Minibinder design against a clostridial GTP pyrophosphokinase

Target sequence (possibly a single domain of the enzyme): MRLLLESESVSKALGLAAAAHKGQVDKAGEDYIKHPIAVAERLDTEDEQTAALLHDIVEDTPVTLEDLANAGFSGRVLHAVCCLTHKYGETREAYISRIAEDPLAVRVKLADLAHNSDLSRMPAPSAKDYARAERYAKEAAFLMKANKQGGVSLEER

Starting binder, 66 residues: QPGNKIKFKNLQAGKDFFIDFLKADMIALGRKMPDEKEVSKELDDFDFKNVTWKKIYEELKKYVEQ

Computed backbone of the complex, before any changes:
């Protein structure tokens, strides 16, 4: 799905994320902003694309949820970004369980997991790469189930 | 309210923000980035002291719609 750049919300999110992630690169040396763009392109609505563009901003930059509120993003988007941001000392299971409570956060996280689990981008996947992809598949299955029935807890490791 | 204000330390910080924003738009659109020196020159008269997100978005559209 192309980004809905005619949307002020999506365009604002892209600009803020590009500025906040400036100077960050992925493991391949590509500008980090390409990751939020790729995740957002898997999604369909303004809210989904806005939240996806912002999903790492609080975790990986000095930008705060208060900064995002002051920029005029909706409460729905802000809540999803909050759910998508790891808390200090939080287990992976608790993190995924918080995401499961918010349908918008679930959609964004499913897109994020799908993007990050693409082993075809790796010439020689290691045993650790396969184990990580398997964990992401279990988390995606849990989130897909929660999306249909409302929040459930992850108890697996 | 719509059009929340943005604060920049100085003109150059405002220009750097705008250029980074435009680069991201060009990546998303699959287009070639304009000459940064020409963009910077065009922004000499842009009022970054009293700018809103809406004003930035409107200025950006001049490059996206061409």

The site consisted of helical surface on the target and the loop at its N-terminus. From the binder's first helix, Phe17 lay against target Ala19, Phe21 against Ser11 and Gly15, and Ala24 against Leu14, while Asp20 formed a salt bridge with Lys22. Further along, binder Ile27 met target Lys34 and Ile37, Ala28 met Leu3, and Leu29 met Leu5. From the third helix, Trp53 covered target Lys12 and Leu16, and Tyr57 rested on Glu8 and Ser11 with a hydrogen bond to the Glu6 backbone.

All structures and binding outcomes here came from computational prediction, and none was measured. Each variant was built on the best design so far and compared with it, and every mutation was in the binder.

Variant 1. F17I was disfavored by the calculation. Phe17 had rested on target Ala19, but with isoleucine the model could not place the binder reliably. A shorter, branched side chain may have covered this shallow surface less well than a flat ring.

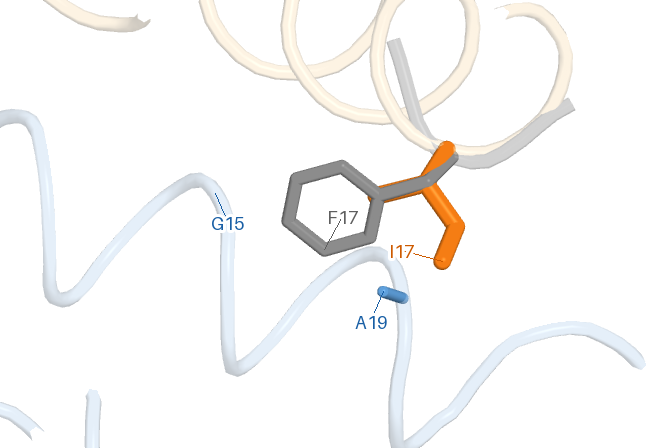
F17I beside target Gly15 and Ala19, with the old side chain in gray, the new one in orange and target residues in blue. Only one of the repeated predictions is pictured each time, with dashes for its possible hydrogen bonds; the discussion ignores those that don't recur across predictions.

Variant 2. L60P was predicted to weaken binding. Leu60 had made no lasting contact with the target, yet the mutant had no dependable docked position. Proline lacks a backbone amide hydrogen and probably disturbed the third helix, which carried binder Trp53 and Tyr57.

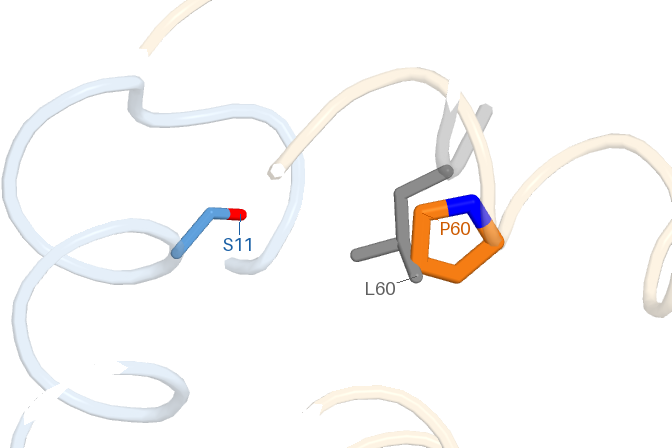
Position 60 with the L60P mutation, shown with target Ser11.

Variant 3. With F21Q, the design was less likely to bind, by the model. The phenyl ring had lain over target Ser11 and Gly15, and glutamine left the binding arrangement uncertain. Glycine exposes a flat stretch of helix that a ring plausibly covers better than a flexible amide.

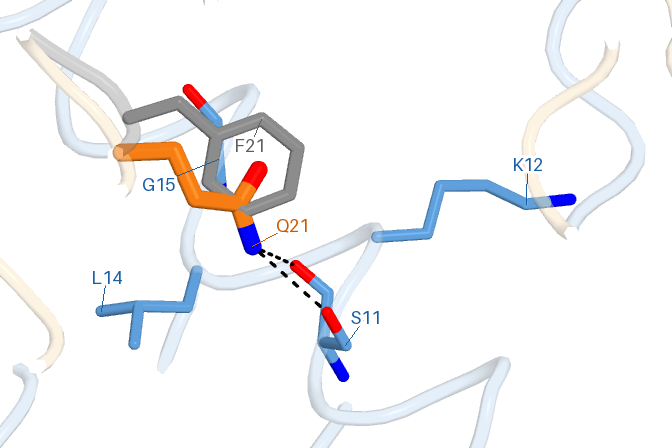
F21Q against target Ser11, Lys12, Leu14 and Gly15.

Variant 4. A24V was inferior by the score. Ala24 had sat against target Leu14 in the middle of the first helix's binding face, and no trustworthy complex emerged with valine. The added bulk, or valine's lower helix propensity, may have hindered close seating.

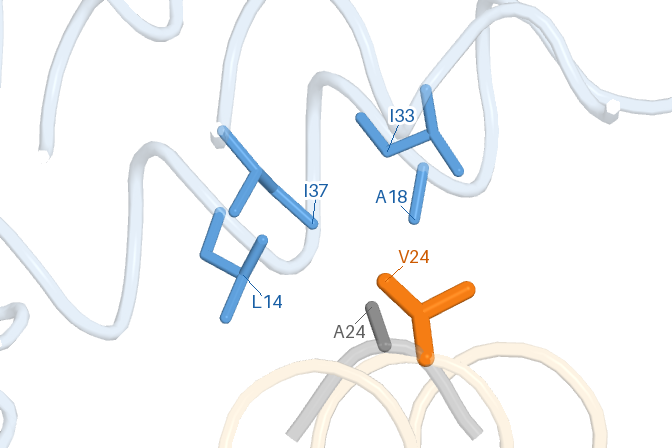
A24V among target Leu14, Ala18, Ile33 and Ile37.

Variant 5. A28V was predicted to strengthen binding. Alanine had reached only target Leu3, whereas valine also touched Leu5, Leu14 and Ile37. Its extra methyl groups seemed to fill a hydrophobic space between the target's N-terminal loop and its helices. The mutation was carried forward.

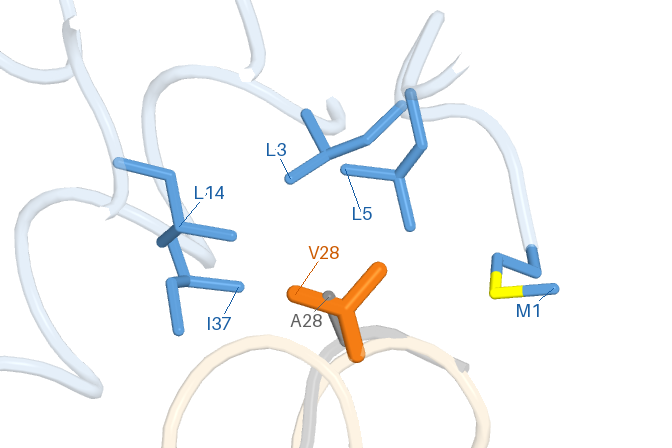
A28V with target Met1, Leu3, Leu5, Leu14 and Ile37.

Variant 6. The calculation disfavored F17M. In the best design so far, Phe17 covered target Gly15 and Ala19, while methionine only grazed Leu16. Binder Phe21 exchanged its contact with target Ser11 for one with Leu16, and new hydrogen bonds joined binder Trp53 to the target Ala71 backbone and the binder Lys54 backbone to target Glu8. These gains apparently did not make up for the missing ring.

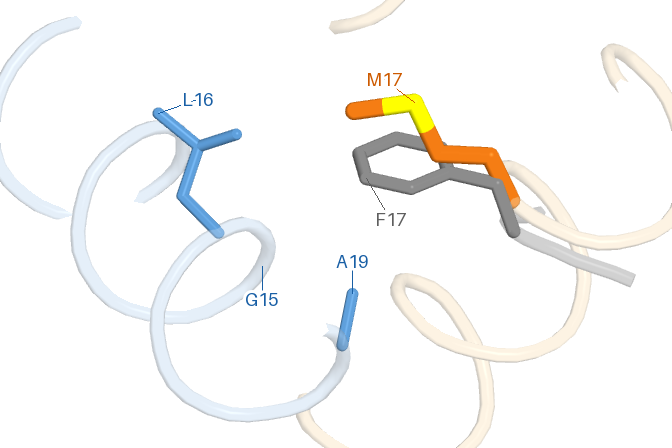
F17M near target Gly15, Leu16 and Ala19.

Variant 7. F21H made the design more likely to bind, by the model. Like phenylalanine, histidine lay on target Gly15, but it also formed hydrogen bonds to the side chain and backbone of Ser11. A flat ring with polar nitrogens appeared to suit this partly polar patch. His21 was retained alongside Val28.

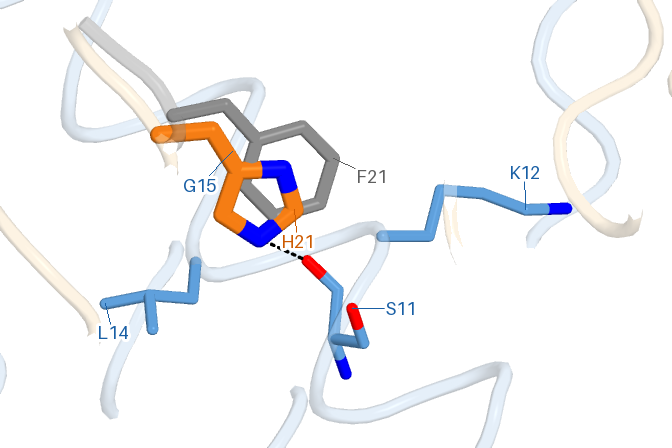
F21H beside target Ser11, Lys12, Leu14 and Gly15.

Variant 8. F17M, now in the presence of His21, was strongly disfavored by the calculation. The contacts of Phe17 with target Gly15 and Ala19 disappeared, and methionine found no consistent partner. Together with the earlier substitutions here, this suggested that hydrophobicity alone could not replace the aromatic ring.

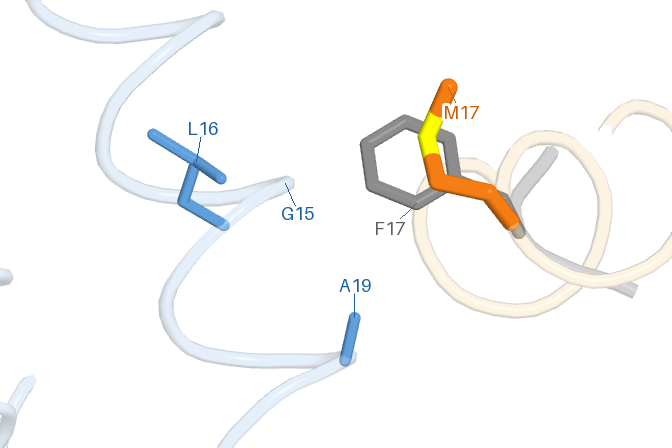
F17M in the His21 design, shown with target Gly15, Leu16 and Ala19.

Variant 9. Y57F/L60R was predicted to weaken binding greatly. Tyr57 had lain along target Ser7, Glu8 and Ser11, and Leu60 had brushed Ser11. The double mutant could not be positioned with confidence. It removed a hydroxyl and added a long, charged side chain at once, so the effects of the two could not be separated.

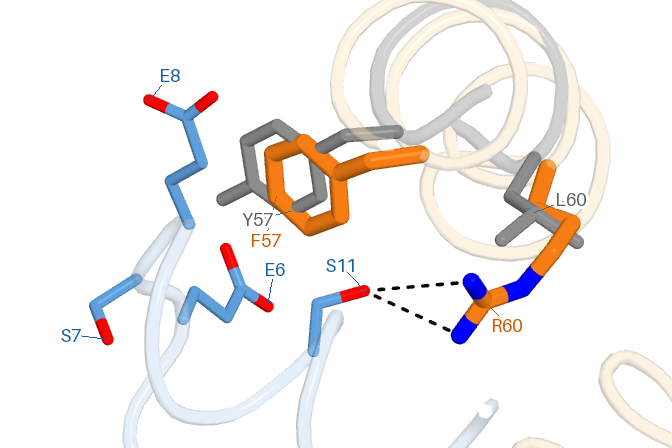
Y57F/L60R with target Glu6, Ser7, Glu8 and Ser11.

Variant 10. L11K/D25V was superior by the score. Binder position 11 stayed clear of the target as either residue. Asp25 had skimmed target Leu14, and valine lightly touched both Leu5 and Leu14. Binder His21 traded its hydrogen bond to the target Ser11 side chain for one to the Gly15 backbone. Removing a charge from beside leucines may have helped, although neither mutation was tested alone. Both were kept.

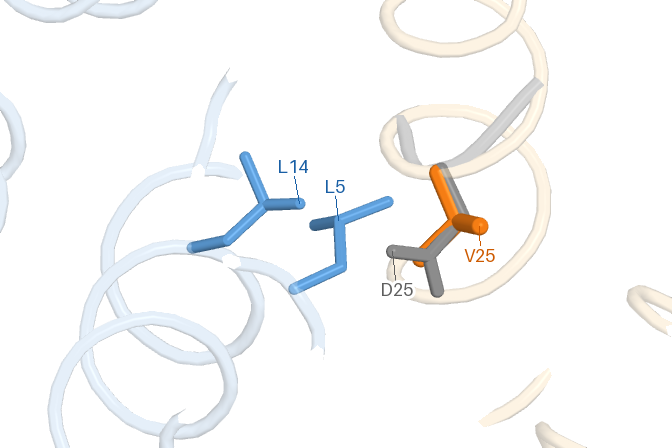
D25V next to target Leu5 and Leu14.

Variant 11. A24V/I27V left the design far less likely to bind, by the model. Val24 kept the contact with target Leu14 and added Ala18, and the binder Lys54 backbone gained a hydrogen bond to target Glu8. However, the shorter Val27 no longer reached target Lys34 and Ile37. Either mutation could have contributed, since A24V had already been disfavored alone.

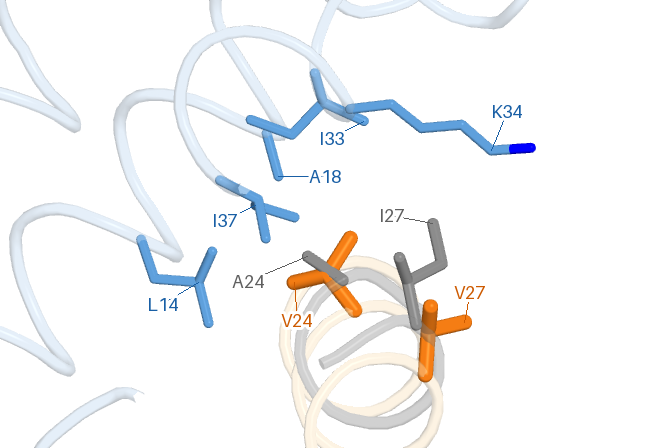
A24V/I27V among target Leu14, Ala18, Ile33, Lys34 and Ile37.

Variant 12. P2N was disfavored by the calculation. In the loop at the binder's N-terminus, proline and asparagine alike made only glancing contact with target Asn70. The contacts did not explain the outcome.

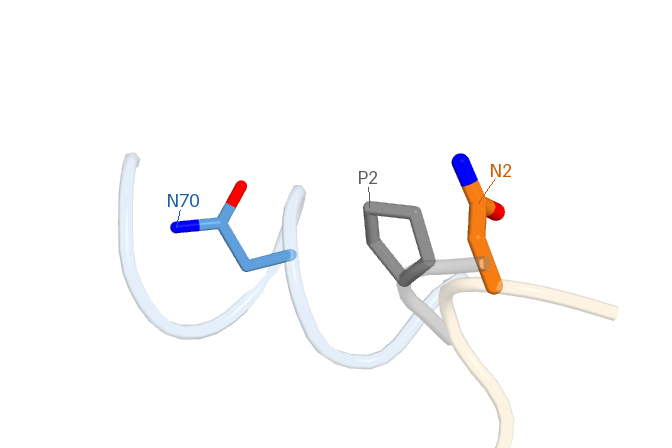
P2N near target Asn70.

Variant 13. V28Y/L29A was markedly inferior by the score. Tyrosine kept valine's contacts with target Leu3, Leu5 and Ile37, extended to Arg2 and Glu41, and formed a hydrogen bond to the Leu3 backbone. Alanine gave up the contact that Leu29 had made with target Leu5. The large ring may have strained the fit, or the missing leucine may have mattered more; the pair did not show which.

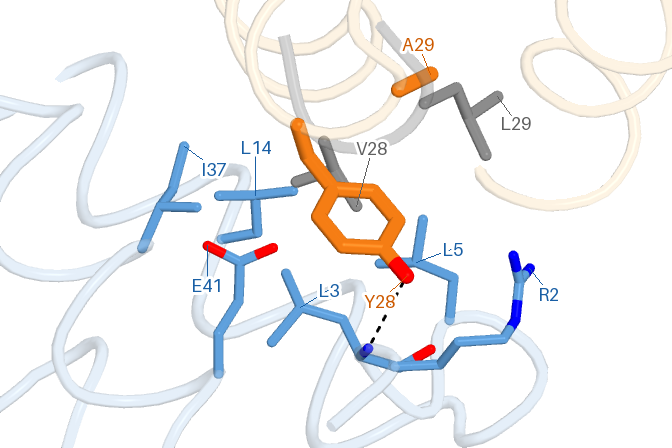
V28Y/L29A with target Arg2, Leu3, Leu5, Leu14, Ile37 and Glu41.

Variant 14. Binding was predicted to weaken with I27R. Isoleucine had nestled against target Lys34 and Ile37. Arginine formed a salt bridge with target Asp31, but lost Ile37 and brought its positive charge close to Lys34. Binder His21 also switched a hydrogen bond from the target Gly15 backbone back to the Ser11 side chain. Repulsion and lost hydrophobic contact probably outweighed the new ion pair.

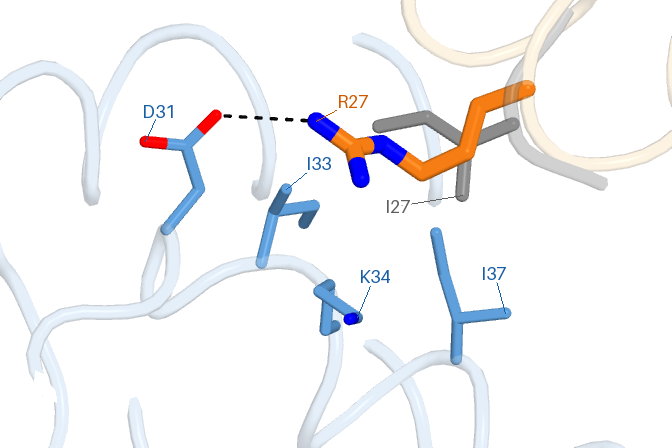
I27R beside target Asp31, Ile33, Lys34 and Ile37.

Variant 15. The calculation heavily disfavored H21N. Asparagine still touched target Gly15 and bonded to its backbone, but lacked histidine's hydrogen bond to the Ser11 backbone. Binder Phe17 also lost contact with target Gly15, although Val28 gained one with target Leu14 and Tyr57 bonded to the target Leu5 backbone. With both amides faring poorly, position 21 seemed to need a ring, with polarity as an added benefit.

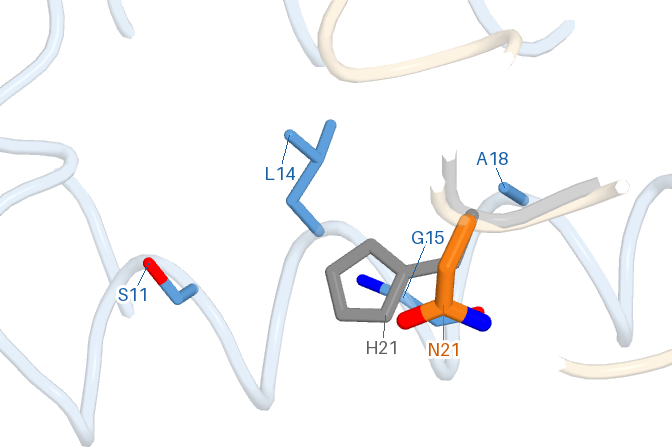
H21N against target Ser11, Leu14, Gly15 and Ala18.

Variant 16. D20T was favored by the calculation. Aspartate had formed a salt bridge with target Lys22, whereas threonine settled against Ala18. An exposed ion pair often contributes little because water competes for both charges, and a small neutral side chain may have fitted this surface better. Thr20 was carried forward.

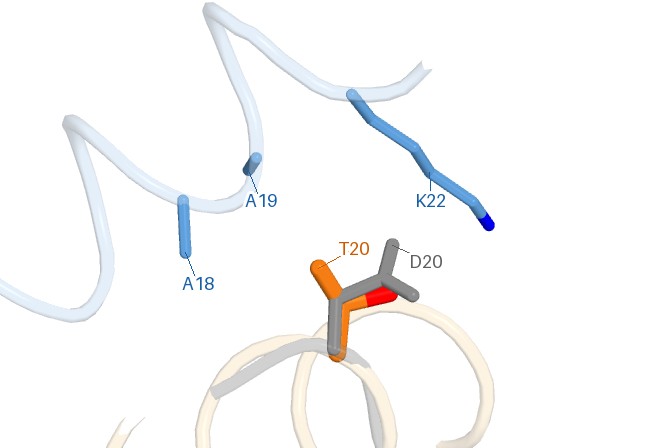
D20T with target Ala18, Ala19 and Lys22.

Variant 17. Y57M was predicted to strengthen binding. At this stage Tyr57 touched target Glu6 and Ser11 and bonded to the Glu6 backbone. Methionine gave up that bond and lay along Leu5, Ser7, Glu8 and Ser11. Binder Val28 moved from target Leu3 and Leu5 to Met1, and Leu29 lost Leu5, while binder Val25 gained target Leu4 and Phe17 gained Leu16. The flexible side chain may have let the target's N-terminal loop settle differently. The mutation was kept.

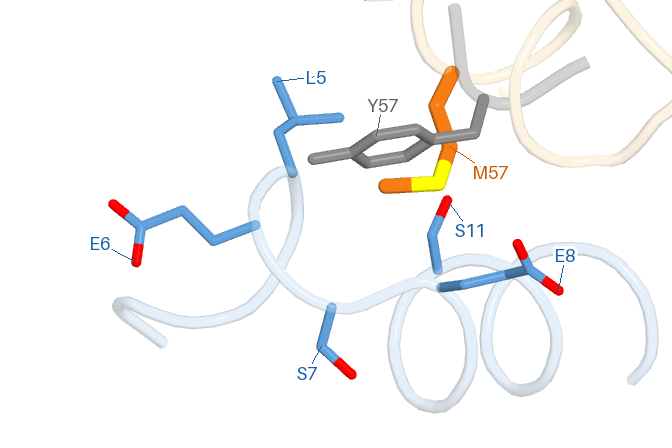
Y57M along target Leu5, Glu6, Ser7, Glu8 and Ser11.

The best design overall combined L11K/D20T/F21H/D25V/A28V/Y57M. It was far superior to the starting binder by the score, and its interface was predicted with confidence.

Final binder: QPGNKIKFKNKQAGKDFFITHLKAVMIVLGRKMPDEKEVSKELDDFDFKNVTWKKIMEELKKYVEQ

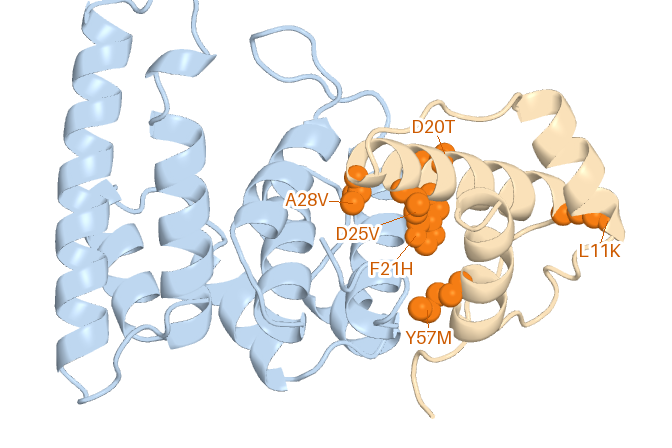
The whole final complex, with the target in pale blue, the binder in pale orange and side chains that differ from the start as orange spheres.

For this target, the predictions favored rings over the flat helical surface around Gly15. Binder Phe17 covered target Gly15, Leu16 and Ala19, and binder His21 lay on Leu14 and Gly15 while bonding to the Ser11 backbone. Beside them, the model preferred a small alanine at binder position 24, facing target Leu14, and a neutral threonine at 20, which in the final complex touched target Ala18 and formed a hydrogen bond with Lys22.

Toward the target's N-terminal loop and Ile37, the predictions favored aliphatic side chains. Binder Ile27 reached target Lys34 and Ile37, Val28 met Met1, Leu4 and Ile37, and Val25, introduced only together with Lys11, met Leu4. On the binder's third helix, methionine was preferred to tyrosine at 57 and joined Leu60, Lys61 and Val64 around target Leu5. Binder Trp53 lay on target Glu8, Lys12 and Leu16, though it was never varied.

The calculations argued against losing the ring at binder position 17 or 21, enlarging 24 to valine, placing arginine at 27 beside target Lys34, and putting proline at 60 or asparagine at 2. Shortening 27 or 29, tyrosine at 28, phenylalanine at 57 and arginine at 60 were disfavored only within pairs. An extra salt bridge or hydrogen bond was generally not enough to improve predicted binding when nonpolar packing was lost with it.